# Tuning a minibinder against uracil phosphoribosyltransferase

The target, uracil phosphoribosyltransferase from Lactobacillus delbrueckii subsp. bulgaricus: MGKFTVLNHPLIQHKLTIIRRKETGSNEFRRIVGEIAGLMTYEITRDLPLQDVEIETPMGKTVQKELAGKKLTIVPILRAGMGMVNGVLEMIPSAKVGVVGMYRDEETLKPVEYFFKVPKDVTERECLVVDPMLATGGSANLAIEALKKRGVTDIKLAVLVAAPEGVKAVQDEHPDVDIYAAALDDKLLPNGYIFPGLGDAGDRIFGTK

The starting 69-residue minibinder: SRQRMVDEIWENAMGLPDKRMLRYFLLIVAAHNGEDVDEWIEDVKDGKMDIQDLLDKLDEILADDDDDR

Predicted complex (target, then binder):
Amino acid sequence: MGKFTVLNHPLIQHKLTIIRRKETGSNEFRRIVGEIAGLMTYEITRDLPLQDVEIETPMGKTVQKELAGKKLTIVPILRAGMGMVNGVLEMIPSAKVGVVGMYRDEETLKPVEYFFKVPKDVTERECLVVDPMLATGGSANLAIEALKKRGVTDIKLAVLVAAPEGVKAVQDEHPDVDIYAAALDDKLLPNGYIFPGLGDAGDRIFGTK
Amino acid sequence: SRQRMVDEIWENAMGLPDKRMLRYFLLIVAAHNGEDVDEWIEDVKDGKMDIQDLLDKLDEILADDDDDR
């Protein structure tokens, strides 16, 4: 059974408050999203397995620990999830990066196209799906379903702010997936925005309206 | 370096409509996976690479477990 965890470390809470402020500009917003993603990575990985390795420091030979087990794939949900990738990679530089998204080519007016790109060896990896917002849970559920259809069994979801409705939607559809959030906010508004939230994370990251 | 390329791509992507921005997102994914995308940044800016070109490149990048060729 997957768990839902709020990562309420004071430093995460402090940084989240900065990006909640409406006056925080996009460059600072994007930077701090990355910083929070790195702090969350530290917490999310606390139970990763370790193995012994013989190394040599400037003072001599010693046996120390290194990570064992599955390698990581980061799966950002476009577009806002891109803002979290750099922070995770700085903590785990060996990770590969996939992508989930949809687009519509306005020139052709064709239907929305879904794309999903992951490493060839994704079934041998742990997958960390990232998005700043877990609102309705629809995008998260689609990304997780796509990974499961590819045979991935080890999936976690990390978001900055979550609405209770979105948490429930993911837990109902994917009860095996661990969910990590920097905050659980009050509710989902009728227009689909999280309250109090932080606005549209994509617009704030990319400087759009 | 990877970070320099990523920073440059973000600067080019800022404020664009979603469809134009998507090509830059795919460049960022390639750069994060270790690709040297400097020429591709210029090709995207010049309109020489579309979304399908970039998706095809990502398929190649993500199929390769190492870069010794």

The target site combines hydrophobic residues, including L78, M82, V97 and F206, with the positively charged R30, R79 and K117. The binder's second helix supplies much of the interface, helped by its first and fourth.

All structures and outcomes here are computed, and none has been measured. Each variant carries substitutions in the binder and is compared with the reference, the best design so far.

## 1. Positions 14, 29 and 62

Q: What comes of M to F at position 14, V to M at 29 and L to Q at 62?

A: Computed binding goes down sharply. The phenylalanine reaches more target surface, but methionine loses target M82, and glutamine loses target K117, V118 and P119. Stripping that packing may be costly, though no substitution is isolated.

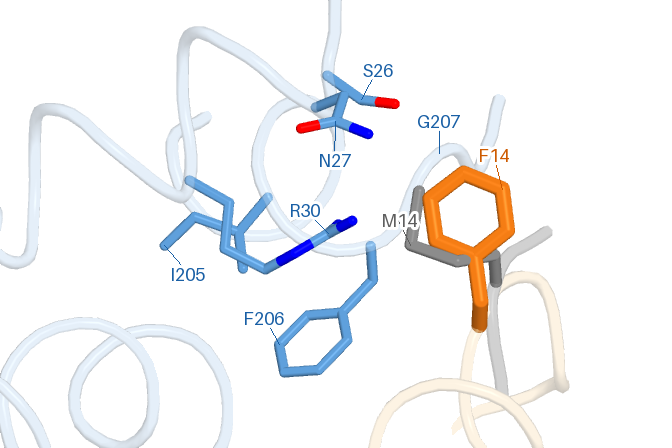
M to F at position 14 near target S26, R30 and F206, with the old side chain gray, the new orange and the target blue. In every panel, a dashed line is a polar contact in that particular model; the text goes by what most predictions agree on, which may be fewer bonds.

## 2. Positions 2 and 14

Q: What about R to L at position 2 with M to G at 14?

A: The pair is predicted to be deleterious. Binder position 2 is peripheral, so the likelier cause is glycine, which has no side chain to cover target F206. Binder G15 also loses its backbone hydrogen bond there.

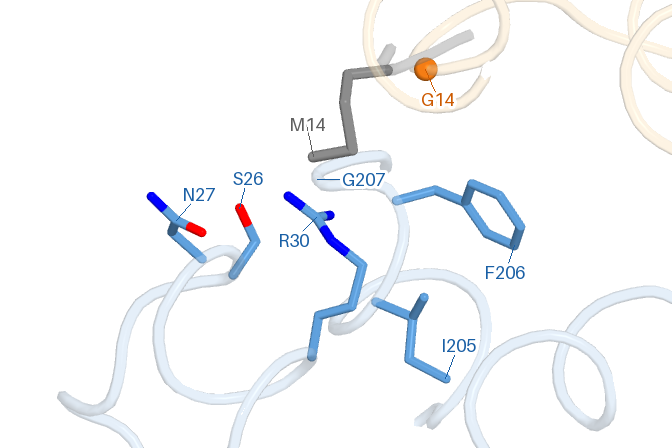
M to G at position 14, near target R30 and F206.

## 3. Positions 15 and 19

Q: How do G to L at position 15 and K to Y at 19 fare?

A: Computed binding goes down. Tyrosine meets target E106, but leucine loses glycine's backbone hydrogen bond to target F206. This loop may need glycine's conformational freedom.

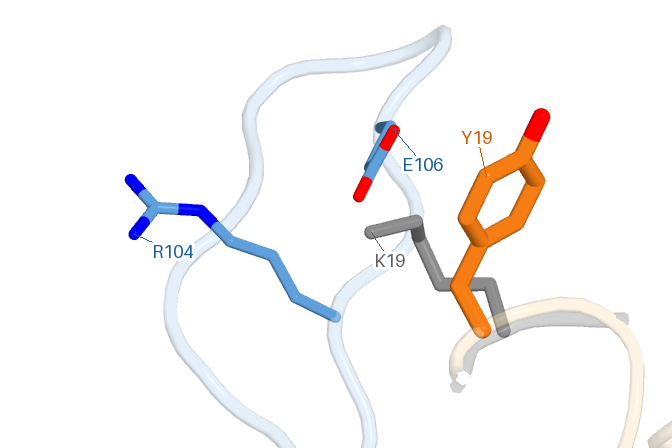
K to Y at position 19, near target R104 and E106.

## 4. Positions 21 and 25

Q: What follows from M to V at position 21 and F to Y at 25?

A: The predicted effect is neutral. The shorter valine no longer reaches target F206, while tyrosine keeps phenylalanine's partners. The methionine contact seems dispensable here.

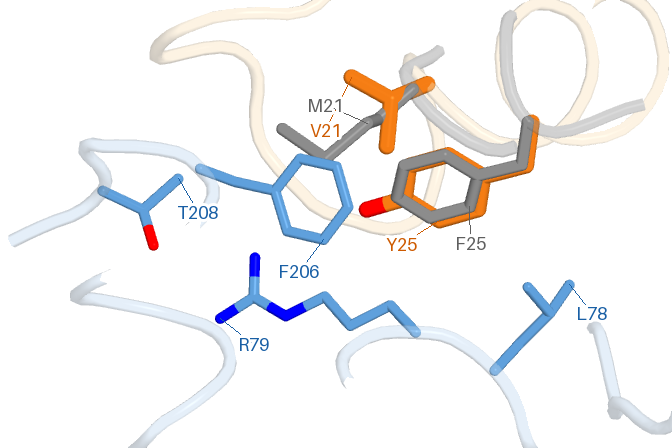
M to V at position 21 and F to Y at 25, near target L78, R79 and F206.

## 5. Position 19

Q: What does K to R at position 19 do?

A: Computed binding holds level. Arginine keeps the positive charge and rests against target Y103, where lysine has no steady partner, but that contact apparently adds little.

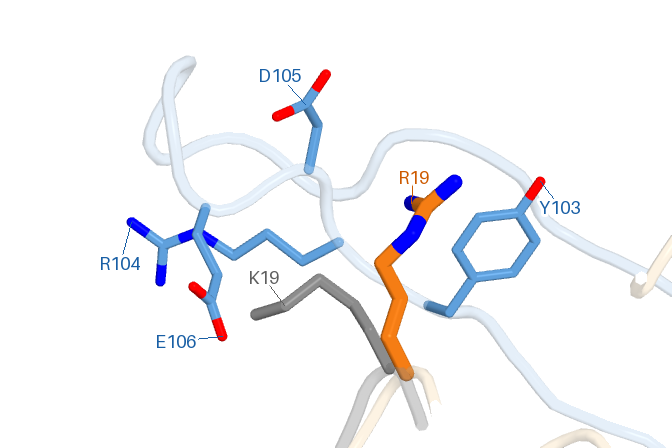
K to R at position 19, near target Y103 and E106.

## 6. Position 25

Q: And F to Y at position 25 alone?

A: It is predicted to be neutral. Either ring lies against target L78, R79 and F206, so the added hydroxyl seems merely tolerated.

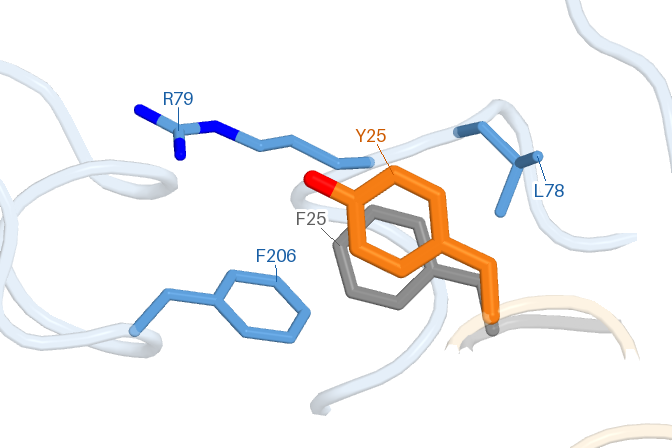
F to Y at position 25, near target L78, R79 and F206.

## 7. Positions 25, 62 and 63

Q: What if F to Y at position 25 joins L to Y at 62 and A to G at 63?

A: Computed binding drops steeply. Binder Y62 trades a backbone hydrogen bond with target K120 for a bond to the backbone of target V97. That trade, or glycine loosening the fourth helix, could be responsible.

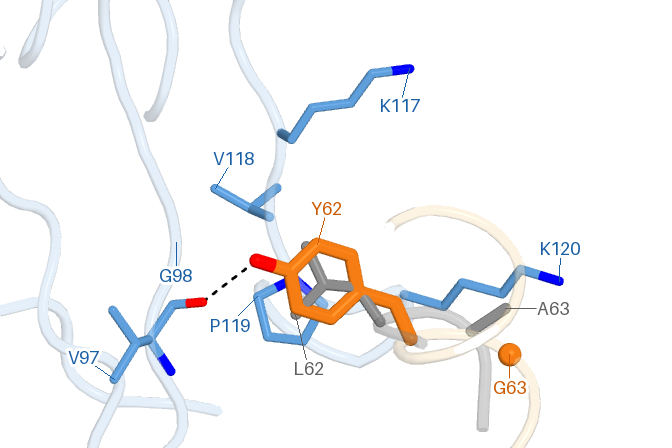
L to Y at position 62 and A to G at 63, near target V97 and K120.

## 8. Positions 15 and 62

Q: How does G to K at position 15 combine with L to Y at 62?

A: The combination is predicted to be strongly deleterious. Backbone hydrogen bonds to target F206 and K120 both disappear, and tyrosine's new bond to target V97 apparently cannot compensate.

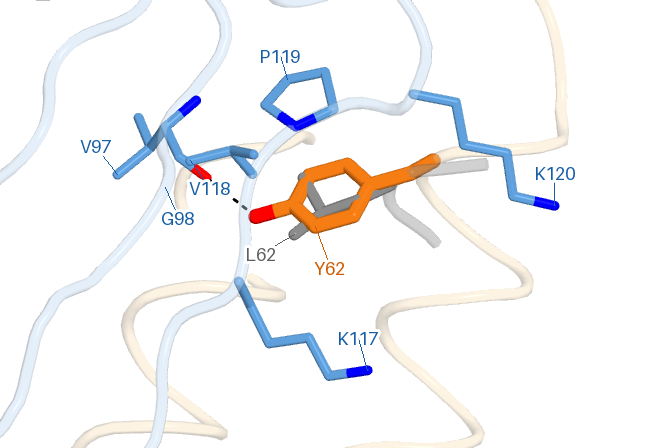
L to Y at position 62, near target V97 and K120.

## 9. Positions 21 and 62

Q: What about M to F at position 21 with L to Y at 62?

A: Computed binding falls. Phenylalanine keeps target F206 and adds R79, while tyrosine again swaps its hydrogen bond from target K120 to V97. More contact need not mean a better fit.

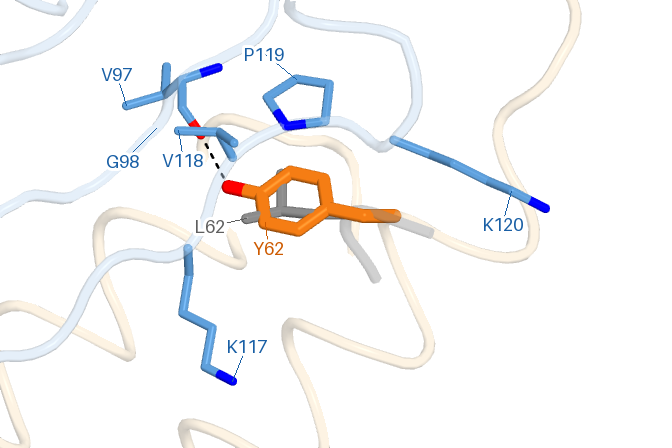
L to Y at position 62, near target K117, V118 and P119.

## 10. Positions 14, 18 and 32

Q: What happens with M to E at position 14, D to E at 18 and H to Y at 32?

A: Computed binding goes up slightly, and this variant becomes the reference. Binder E14 leaves target F206 for a hydrogen bond to S26 and a salt bridge with R30, while binder E18 loses aspartate's bridge to target R79. Tyrosine keeps histidine's partners, perhaps suiting the hydrophobic target V85, L89 and V97 better. The credit cannot be divided.

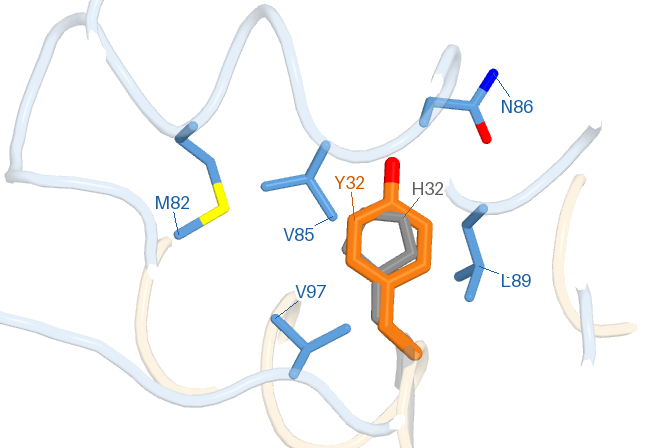
H to Y at position 32, near target V85, N86, L89 and V97.

## 11. Positions 14, 25 and 62

Q: How do E to A at position 14, F to A at 25 and L to Y at 62 fare?

A: Together they are predicted to be neutral. The alanines give up the bridge to target R30 and packing against target R79 and F206, and tyrosine makes its usual swap. The contacts do not explain this tolerance.

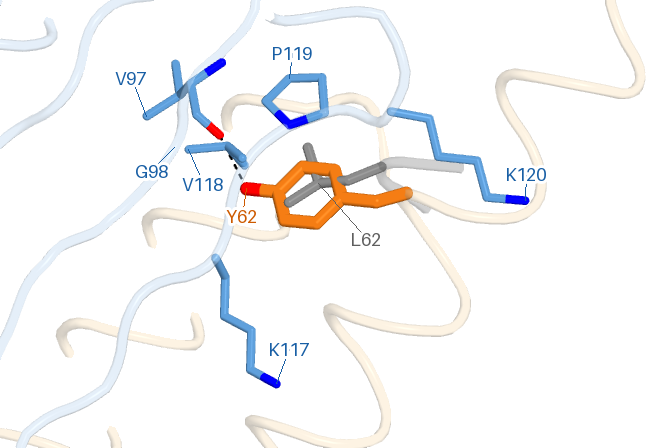
L to Y at position 62, near target V97 and P119.

## 12. Positions 2 and 28

Q: What comes of R to L at position 2 and I to F at 28?

A: Computed binding barely moves. Leucine finds no lasting partner, and phenylalanine meets target M82 just as isoleucine does, so the extra bulk seems unnecessary.

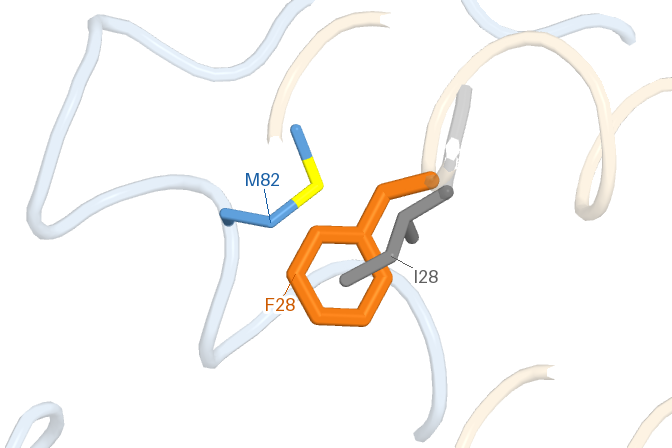
I to F at position 28, near target M82.

## 13. Positions 18 and 29

Q: And E to A at position 18 with V to L at 29?

A: This variant is predicted to be deleterious. Alanine removes only a glancing contact with target M102, whereas leucine loses target V97. Compact valine may fit that strand better.

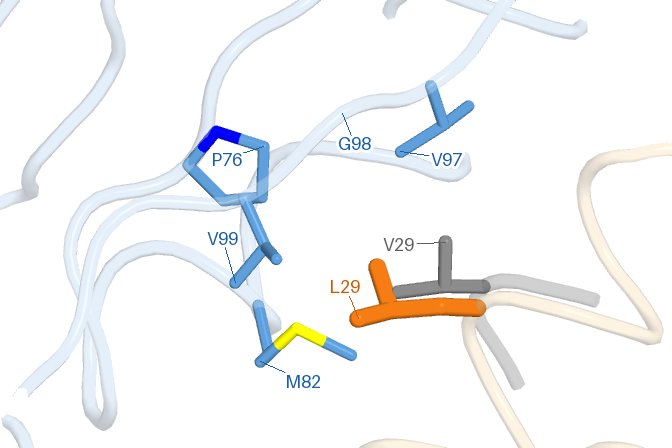
V to L at position 29, near target M82, V97 and V99.

## 14. Positions 19 and 21

Q: What do K to Y at position 19 and M to L at 21 do?

A: Computed binding goes down. Tyrosine settles against target R104 and L109, while leucine keeps target F206 but loses T208. Either the lost positive charge or leucine's shorter reach could matter.

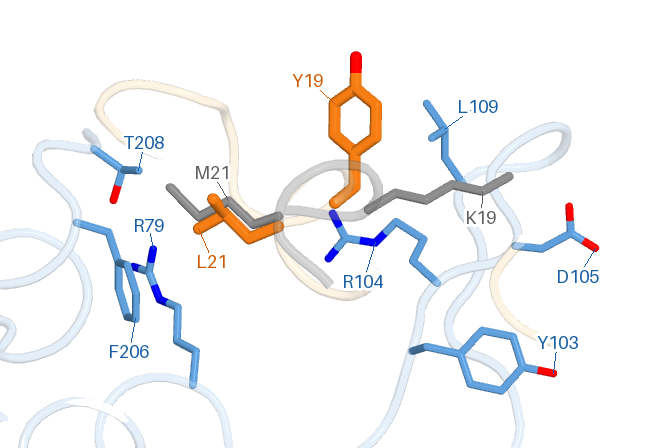
K to Y at position 19 and M to L at 21, near target R104, L109 and F206.

## 15. Positions 18, 32 and 62

Q: What follows from E to D at position 18, Y to H at 32 and L to Y at 62?

A: The predicted effect is deleterious. Aspartate regains its salt bridge with target R79 and histidine hydrogen-bonds to target N86. The smaller ring at binder position 32, or the lost backbone bond to target K120, may outweigh both.

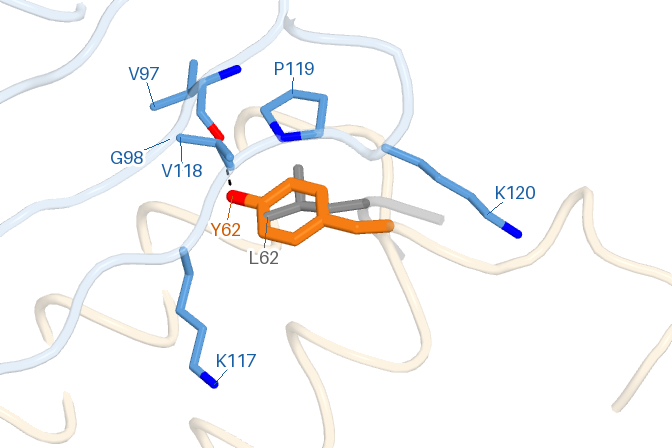
L to Y at position 62, near target V97, K117 and K120.

## 16. Positions 14 and 21

Q: What about E to M at position 14 with M to Q at 21?

A: The pair is predicted to be slightly beneficial and becomes the reference. Binder M14 returns to target F206, giving up the polar links to S26 and R30. Glutamine still lies against target F206, and its amide adds a hydrogen bond to target R79, a plausible source of the gain.

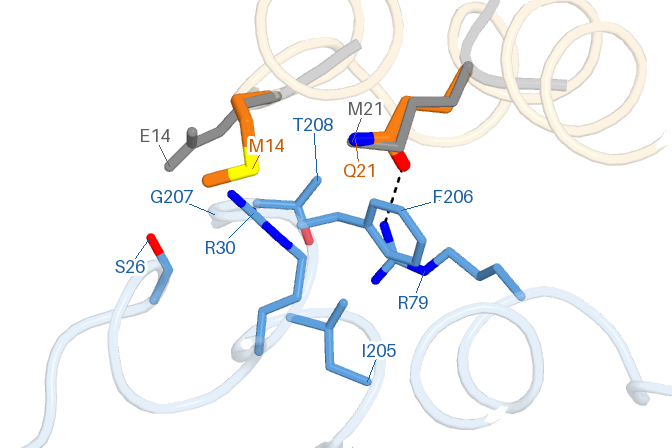
E to M at position 14 and M to Q at 21, near target R30, R79 and F206.

## 17. Position 25

Q: How does F to M at position 25 fare?

A: Computed binding goes up, making this the reference. Methionine keeps target L78 and F206 and exchanges R79 for M82, while binder Q21 gains a hydrogen bond to the backbone of target F206. A flexible chain probably follows this hydrophobic surface better than a rigid ring.

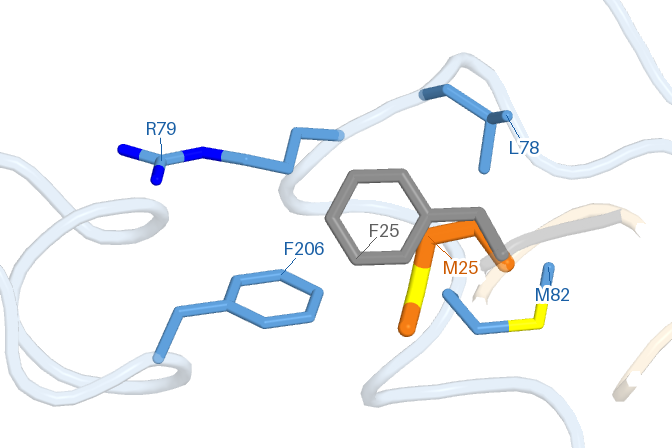
F to M at position 25, near target L78, M82 and F206.

## 18. Position 50

Q: What does D to T at position 50 do?

A: It is predicted to be neutral and is not kept. Neither side chain makes steady contact with the target from this loop.

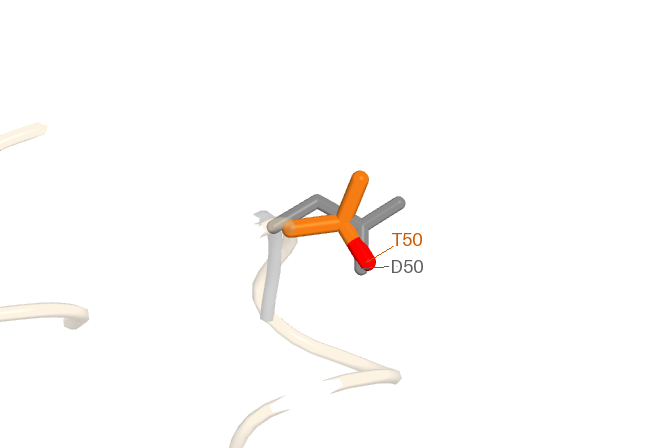
D to T at position 50, with no target residue close enough to draw.

## What this target wants

Variant 17 is the best overall, with computed binding far above the start. It carries D to E at position 18, M to Q at 21, F to M at 25 and H to Y at 32.

Its sequence: SRQRMVDEIWENAMGLPEKRQLRYMLLIVAAYNGEDVDEWIEDVKDGKMDIQDLLDKLDEILADDDDDR

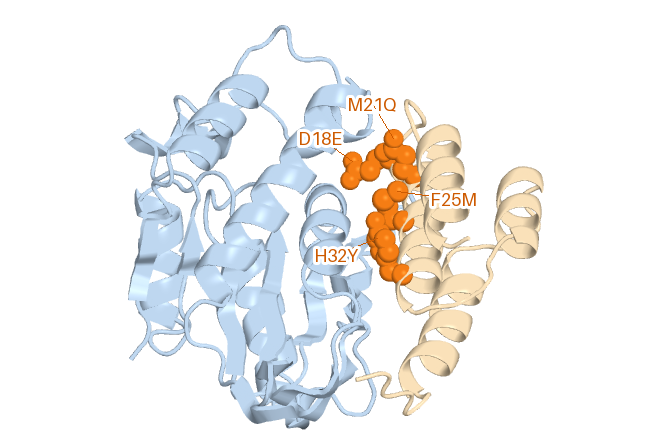
The final complex, with the target pale blue, the binder pale orange and side chains that differ from the start as orange spheres.

The predictions favor hydrophobic cover for target L78, M82 and F206, supplied by binder W10, M14, M25 and I28. Only M25 shows a gain in isolation. Beside it, they favor binder Q21, which both packs and hydrogen-bonds. Farther along, compact V29 and aromatic Y32 on the binder meet target V97, while binder L55, D59 and L62 surround target K117 with packing and a complementary charge.

They disfavor replacing binder G15, enlarging V29 or putting glycine at position 14, although all were tested alongside other substitutions. Leucine also looks safest at binder position 62: computed binding goes down in every variant that replaces it, apart from one neutral case.